Designing a minibinder against stress response protein NhaX

The target is stress response protein NhaX from Burkholderiaceae.

Target sequence: MFKRIVVAIDGSRTSRRAFESALELAATHGAVLQPYYVVENAPVYYDVPGYDPSILRDELADQGAKLADEANAEMKQRGVQGAVAIAEGSSVDDVAEMVLAAATAFNADLLVMGTHGRKGFQRLLLGSVAERCLRQATLPVLLIPASSGTGATTGAKL

Starting binder: DEKEIEFSLDEGDHLFIFKFDGHMFIVYEYDGKLKIKKLDGDEHEIDEEELKIFKAIFKVILKQ

A model of the two together, with the target as the first chain:
Amino acid sequence: MFKRIVVAIDGSRTSRRAFESALELAATHGAVLQPYYVVENAPVYYDVPGYDPSILRDELADQGAKLADEANAEMKQRGVQGAVAIAEGSSVDDVAEMVLAAATAFNADLLVMGTHGRKGFQRLLLGSVAERCLRQATLPVLLIPASSGTGATTGAKL
Amino acid sequence: DEKEIEFSLDEGDHLFIFKFDGHMFIVYEYDGKLKIKKLDGDEHEIDEEELKIFKAIFKVILKQ
């Protein structure tokens, strides 16, 4: 029975389904839920002549705060205890290690993640972070594939 | 950037992947039935505790 759940989120539609599934699991089982968001830092922008790196950091911080506010509000509405944690990472390996370390620090008994969806007939597309977490995790991991009904609505800006 | 991992399956829709106790499973629907397939390694018989976990996850996922 899962009681302490970490769900990795990044604002994508794939992570949205993972969050919804983790939220329902937590509500059903009375679990504490920690959504974990790693903001990717792009250090190359710090070295570009004439570019002010504080502009990019401010925008990334705003996106993270909005995601956290939305997730925290949904958890409160469902009566699920916990809060979003936000961190800053710089690579796929760094992000995967941070997610697993956060699960350990939270004493999680389940890690929930999304995949990037299906490709072709009955093929599963795994993101690089999810693949590394699945391979390296020592706790139970649940991967939620993207639904087929939402793949056509890709108008969101990246 | 991102790696693509392909699972060669001959059945219907994938519902989720679950790693537990060093075993990796894929759960899918075929012909109106839920099937659990181990993705790697030697045979593993699903015990009663694992089945309870799968049923709990099914209740959440199948609500969609």
């Amino acid at each position: 029975m899962f009681k302490r759940i970490v769900v990795a989120i990044d604002g994508s539609r794939t992570s949205r389904r993972a969050f919804e599934s983790a939220l329902e699991l937590a509500a059903t089982h009375g679990a504490v839920l920690q959504p974990y968001y790693v903001v990717e830092n792009a250090p190359v922008y710090y070295d570009v002549p004439g570019y002010d790196p504080s502009i990019l950091r401010d925008e990334l911080a705003d996106q993270g705060a909005k995601l956290a506010d939305e997730a925290n509000a949904e958890m409160k509405q469902r009566g699920v205890q916990g809060a979003v944690a936000i961190a800053e990472g710089s690579s796929v390996d760094d992000v995967a290690e941070m997610v697993l370390a956060a699960a350990t620090a939270f004493n999680a008994d389940l890690l929930v993640m999304g995949t990037h969806g299906r490709k072709g007939f009955q093929r599963l597309l795994l993101g690089s972070v999810a693949e590394r977490c699945l391979r390296q995790a020592t706790l139970p991991v649940l991967l939620i594939p993207a639904s087929s009904g939402t793949g056509a609505t890709t108008g969101a800006k990246l | 950037d991102e790696k693509e991992i392909e699972f060669s399956l001959d059945e219907g829709d994938h519902l989720f992947i679950f790693k537990f106790d060093g075993h990796m499973f894929i759960v899918y629907e075929y012909d109106g039935k839920l099937k659990i397939k181990k993705l790697d390694g030697d045979e593993h018989e699903i015990d009663e505790e694992e089945l309870k976990i799968f049923k709990a996850i099914f209740k959440v996922i199948l609500k969609q």

Every structure and effect on binding here is computed, so each is a presumably reasonable guess rather than a measurement.

Round 1. K3S and E4S, in the binder's first strand, score below the starting design, which remains the baseline. Binder E4 loses its salt bridge to target K119 and its contact with L125, and neither serine holds on to the target. Binder D1 and E6 also lose contacts, suggesting that the paired substitutions loosen the whole segment.

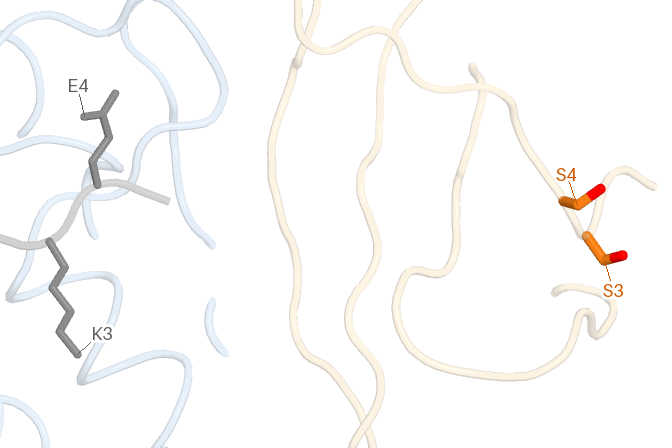
K3S and E4S, with the old binder overlaid on the new pose, old side chains gray and new ones orange; target residues, blue in close-ups, are too distant to appear. Throughout, dashed lines are the polar contacts of just the one model drawn; the text follows the consensus of the predictions, so the two can differ.

Round 2. F7I and K19R together are inferior by the score. In the binder loop after the first strand, position 7 trades packing against target L124 for a backbone hydrogen bond to it. In the second strand, R19 keeps lysine's contacts with target L134, A137 and V141. The lost aromatic packing is a plausible cause, though it is not isolated.

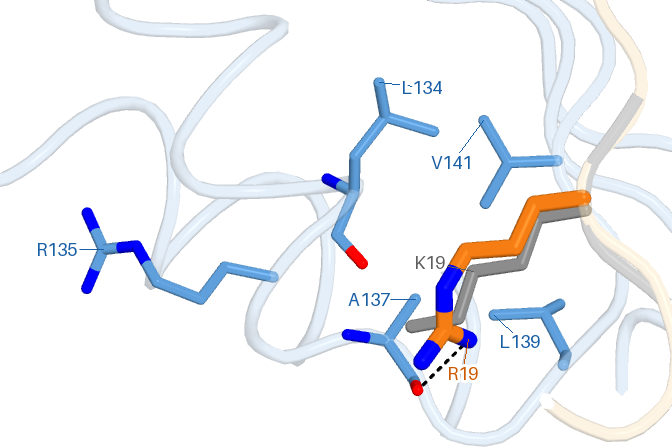
K19R beside target L134, R135, A137, L139 and V141.

Round 3. With K3E and F18A, the design comes out far behind, and the binder cannot be placed reliably. Binder K3 only grazes the target in the baseline, whereas F18, in the second strand, lies against target P140, V141 and L142. Alanine probably leaves this hydrophobic patch uncovered, although the charge reversal may contribute.

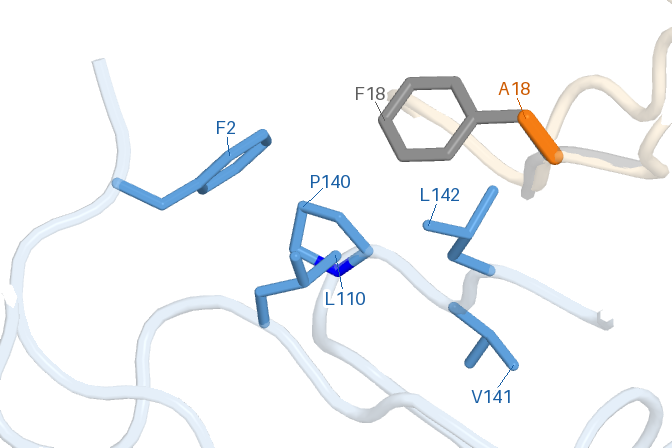
F18A among target F2, L110, P140, V141 and L142.

Round 4. The loop substitution D13K scores about level with the baseline and is not kept. Neither side chain makes a lasting target contact in this design, which may explain the tolerance. A salt bridge between binder E6 and target R123 disappears at no evident cost.

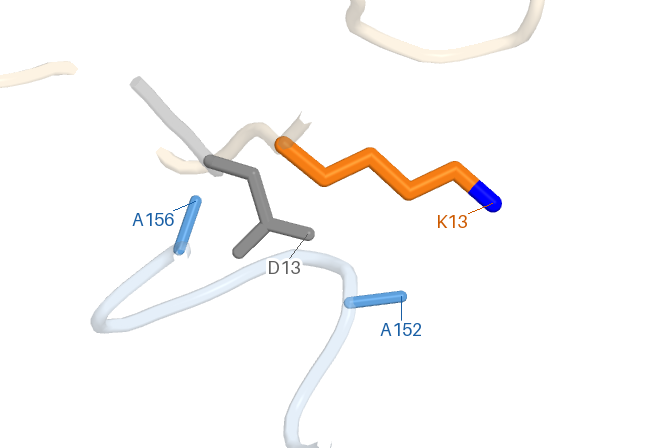
D13K with target A152 and A156.

Round 5. Combining F7S with I17V scores below the baseline. Serine gives up the binder loop's contact with target L124, while V17, in the second strand, still touches target L124 and L143 and keeps its backbone hydrogen bond. Both substitutions remove hydrophobic bulk near L124, so either could be responsible.

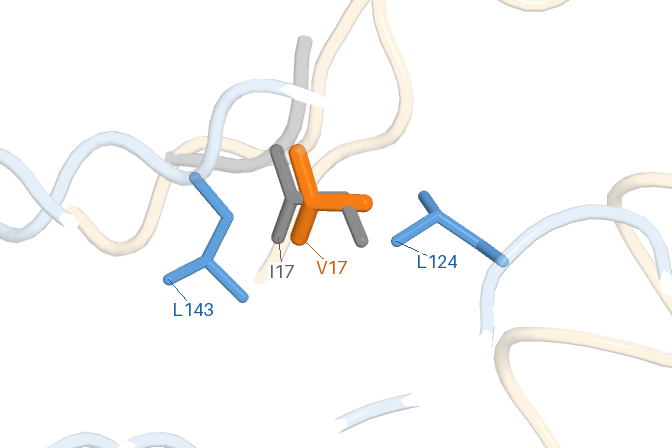
I17V next to target L124 and L143.

Round 6. L9H and I17N prove far inferior by the score. Binder loop position 9 has only a faint contact with target Q122 to lose. Binder N17 keeps its backbone bond and packing with target L143 but no longer reaches L124. A polar amide probably suits the space between these leucines poorly.

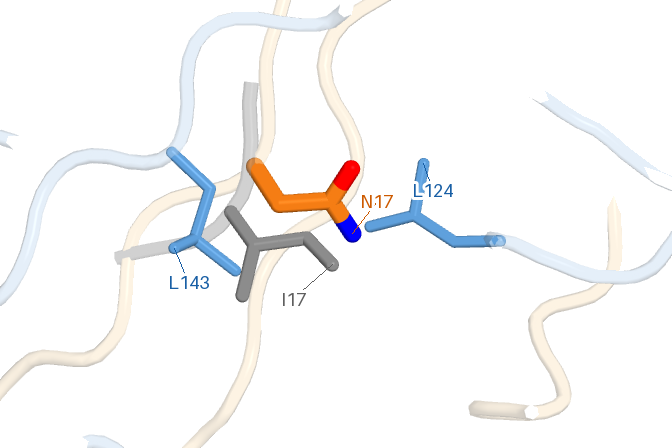
I17N with target L124 and L143.

Round 7. The pair I5L and V60L falls far behind in the prediction. In the first strand, binder L5 retains target L126 and adds E131. On the binder's helix, L60 meets target S21, E24 and L25, just as valine does. The contacts do not explain so large a drop.

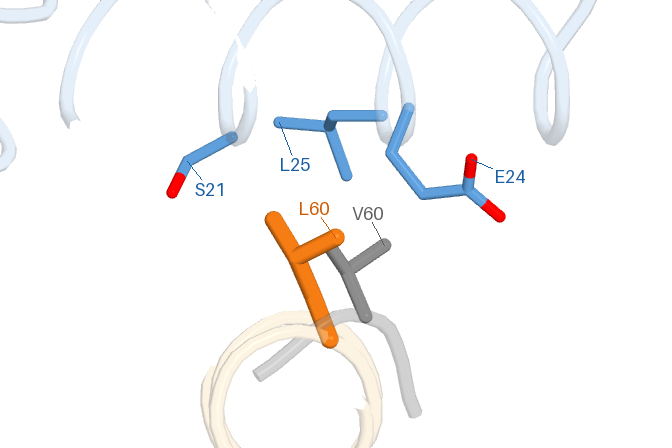
V60L facing target S21, E24 and L25.

Round 8. I17R alone scores far below the baseline. Isoleucine rests against target L124 and L143, whereas arginine leaves the binder without a dependable predicted placement. This single substitution shows that binder position 17 matters, presumably because a long, charged side chain is costly to bury among leucines.

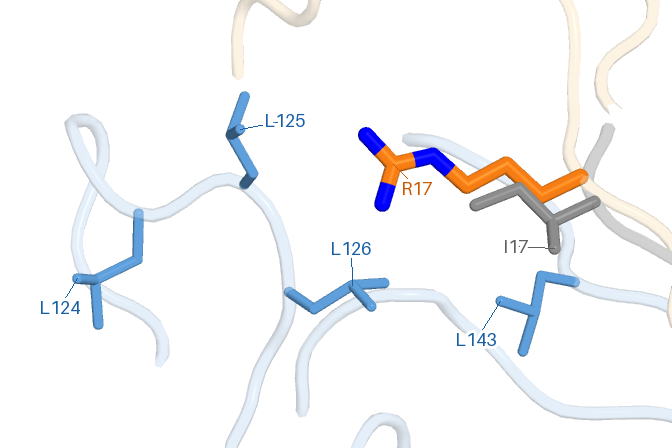
I17R near target L124, L125, L126 and L143.

Round 9. F20Y and A56S leave the score about unchanged, and neither is carried forward. Binder Y20, in the second strand, sits against target P140 as phenylalanine does. On the helix, S56 turns a glancing contact with target H29 into a hydrogen bond, while binder D1 loses its bond to target S128. An added hydrogen bond need not improve a design.

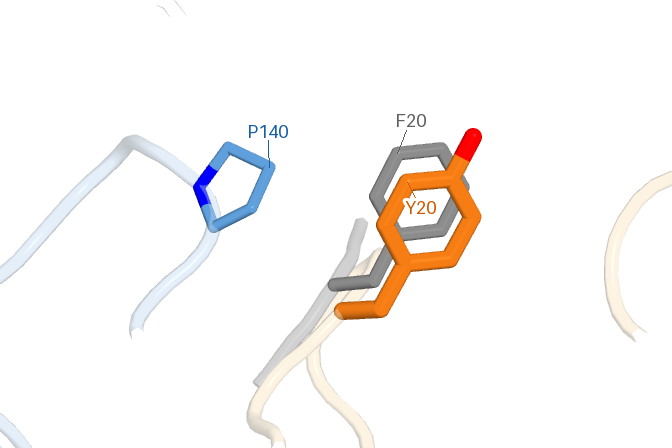
F20Y beside target P140.

Round 10. L15F comes out ahead and becomes the baseline. In the binder loop before the second strand, leucine only brushes target P145, whereas phenylalanine settles against both P145 and L124. The larger ring appears to bridge these two stretches of the target. Elsewhere, binder F20, A56 and V60 gain contacts with target F2, M1 and T28, respectively.

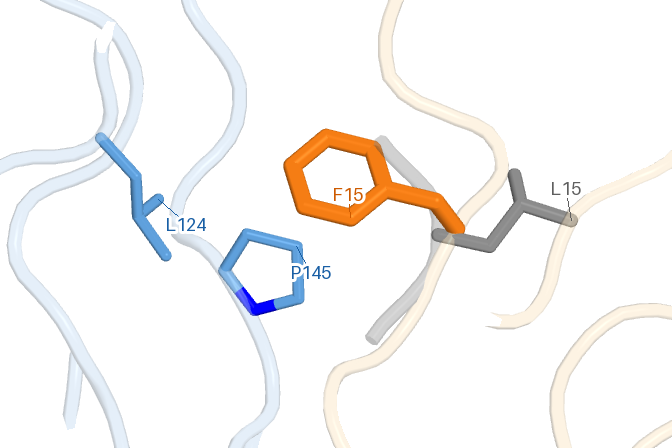
L15F with target L124 and P145.

Round 11. F7V together with V60K is far inferior to the new baseline by the score. Binder V7 keeps a backbone bond to target Q122 but loses L124. On the helix, valine's contacts with target E24, L25 and T28 shrink to lysine's light touch on T28. Lost nonpolar packing at either site could account for the result.

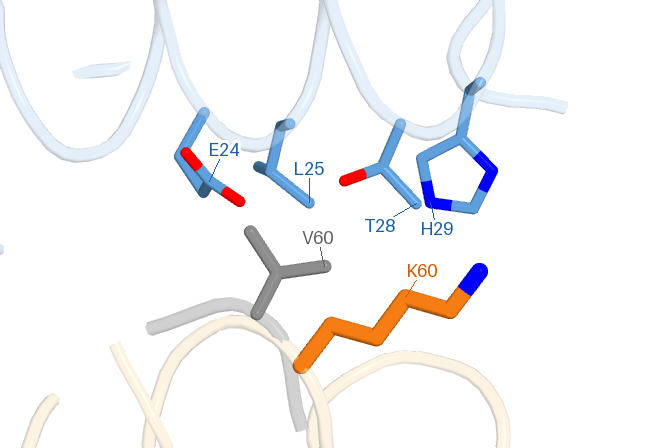
V60K opposite target E24, L25, T28 and H29.

Round 12. K3Y and F18L score above the baseline, and both are kept. Binder Y3 preserves the backbone bond to target L126 and the contact with E131, and now also lies against L126. Binder L18 retains target L142 while giving up F2, P140 and V141. Tyrosine's added packing may drive the gain, but the pair is not separated. Position 18 evidently does not require a ring.

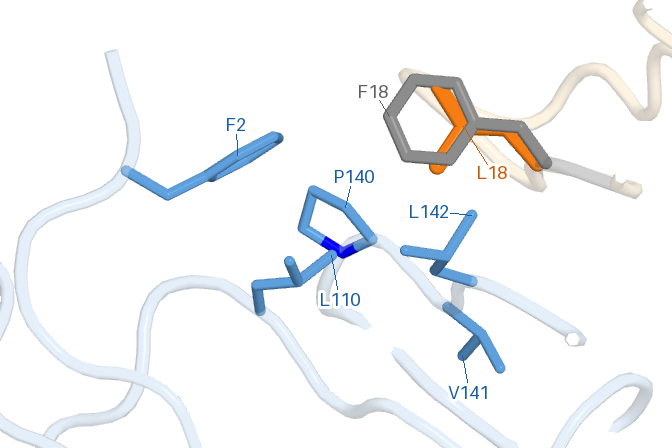
F18L among target F2, L110, P140, V141 and L142.

Round 13. F7M and I57L are superior by the score and join the baseline. Binder M7 keeps target L124 and the backbone bond to Q122, and trades packing against Q122 and R123 for R118. On the helix, L57 shifts from target L142 to M1, F2 and L25. Binder L9 gains a backbone hydrogen bond to target R118 and binder E4 a salt bridge to target K119, though binder I61 loses target S21 and L25. Either new side chain may supply the better fit.

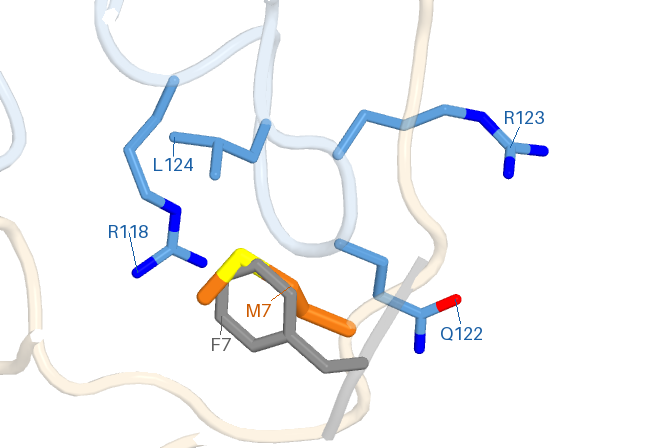
F7M beside target R118, Q122, R123 and L124.

Round 14. E4D comes out about even and is not adopted. The shorter aspartate loses the salt bridges to target K119 and R123, and binder Y3 and I5 lose their backbone bonds to the target. These interactions seem to add little to predicted binding in this baseline.

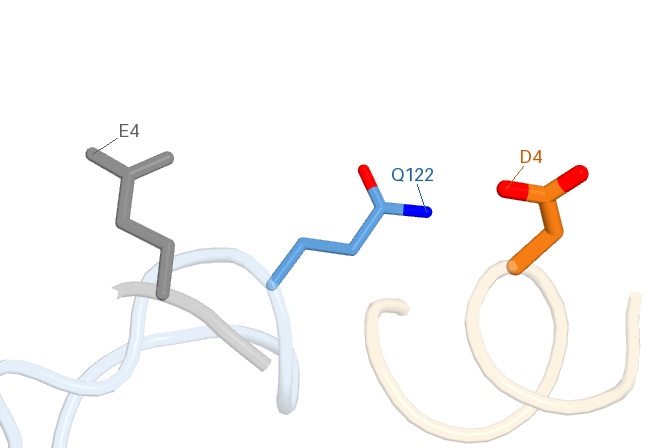
E4D near target Q122, with the old binder overlaid on the new pose.

Round 15. I26L with V60I roughly ties the baseline, which stays in place. Binder position 26, in the third strand, has no persistent target contact either way. Binder I60 keeps target E24, L25 and T28 and adds H29. Isoleucine branches at the beta carbon, as valine does, which may help it fit the same surface.

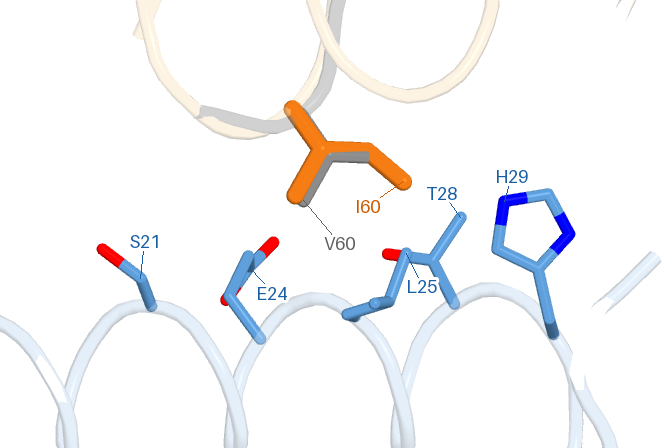
V60I facing target S21, E24, L25, T28 and H29.

Round 16. M7L makes no clear difference to the score, so methionine stays. Leucine preserves the contacts with target R118 and L124 and the backbone bond to Q122, while adding packing against Q122 and R123. The two similarly sized hydrophobic side chains appear interchangeable here.

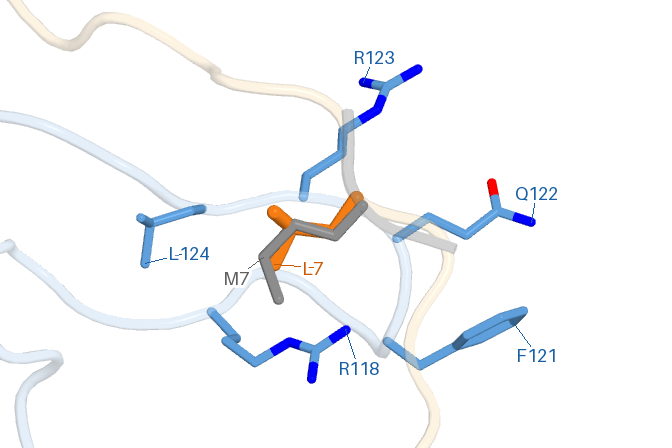
M7L with target R118, F121, Q122, R123 and L124.

Round 17. E4N and I5P score on a par with the baseline and are not retained. Both binder positions lose their target contacts, including the backbone bond from I5 to target L124; proline has no amide hydrogen to donate. Binder Y3 also loses contacts, while binder I26 gains target F121. That gain may compensate, or the rest of the interface may simply suffice.

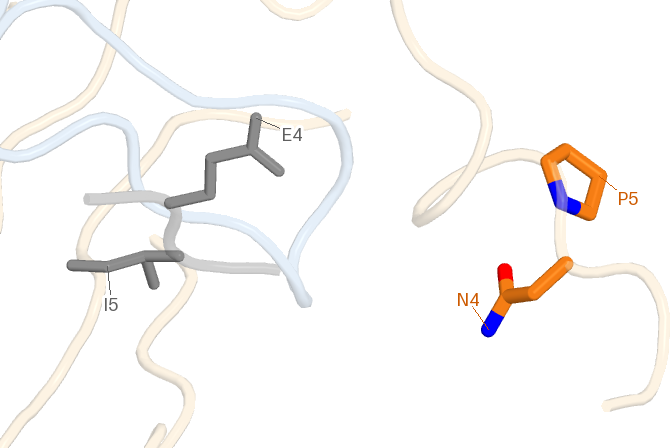
E4N and I5P, with the old binder overlaid on the new pose and no target residue near enough to draw.

The best design overall is the baseline from round 13, carrying K3Y, F7M, L15F, F18L and I57L. It scores far above the start, and its interface is predicted with confidence.

Final binder: DEYEIEMSLDEGDHFFILKFDGHMFIVYEYDGKLKIKKLDGDEHEIDEEELKIFKALFKVILKQ

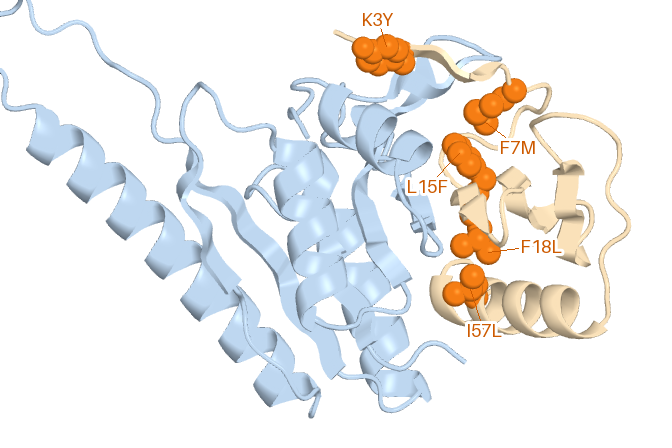
The final complex, with the target pale blue, the binder pale orange and the side chains that differ from the start as orange spheres.

The predictions favor a binder whose second strand pairs with target V141 and L143 through the backbone at positions 19 and 17, surrounded by hydrophobic side chains. The clearest evidence supports isoleucine at binder position 17, against target L124 and L143, and phenylalanine at 15, spanning target L124 and P145. Methionine or leucine serves at binder position 7. Paired substitutions suggest, less firmly, tyrosine at 3 and leucine at 18 and 57, with valine or isoleucine at 60 facing the target helix around L25.

The predictions disfavor arginine at binder position 17. Asparagine or valine there, alanine at 18, serine or beta-branched residues at 7, and lysine or leucine at 60 are also suspect, though each is seen only alongside another substitution. Once the hydrophobic contacts are in place, the first strand's salt bridges and backbone bonds appear dispensable, so the modelled priority is to keep target L124 and the stretch from L142 to P145 covered by well-fitting nonpolar side chains.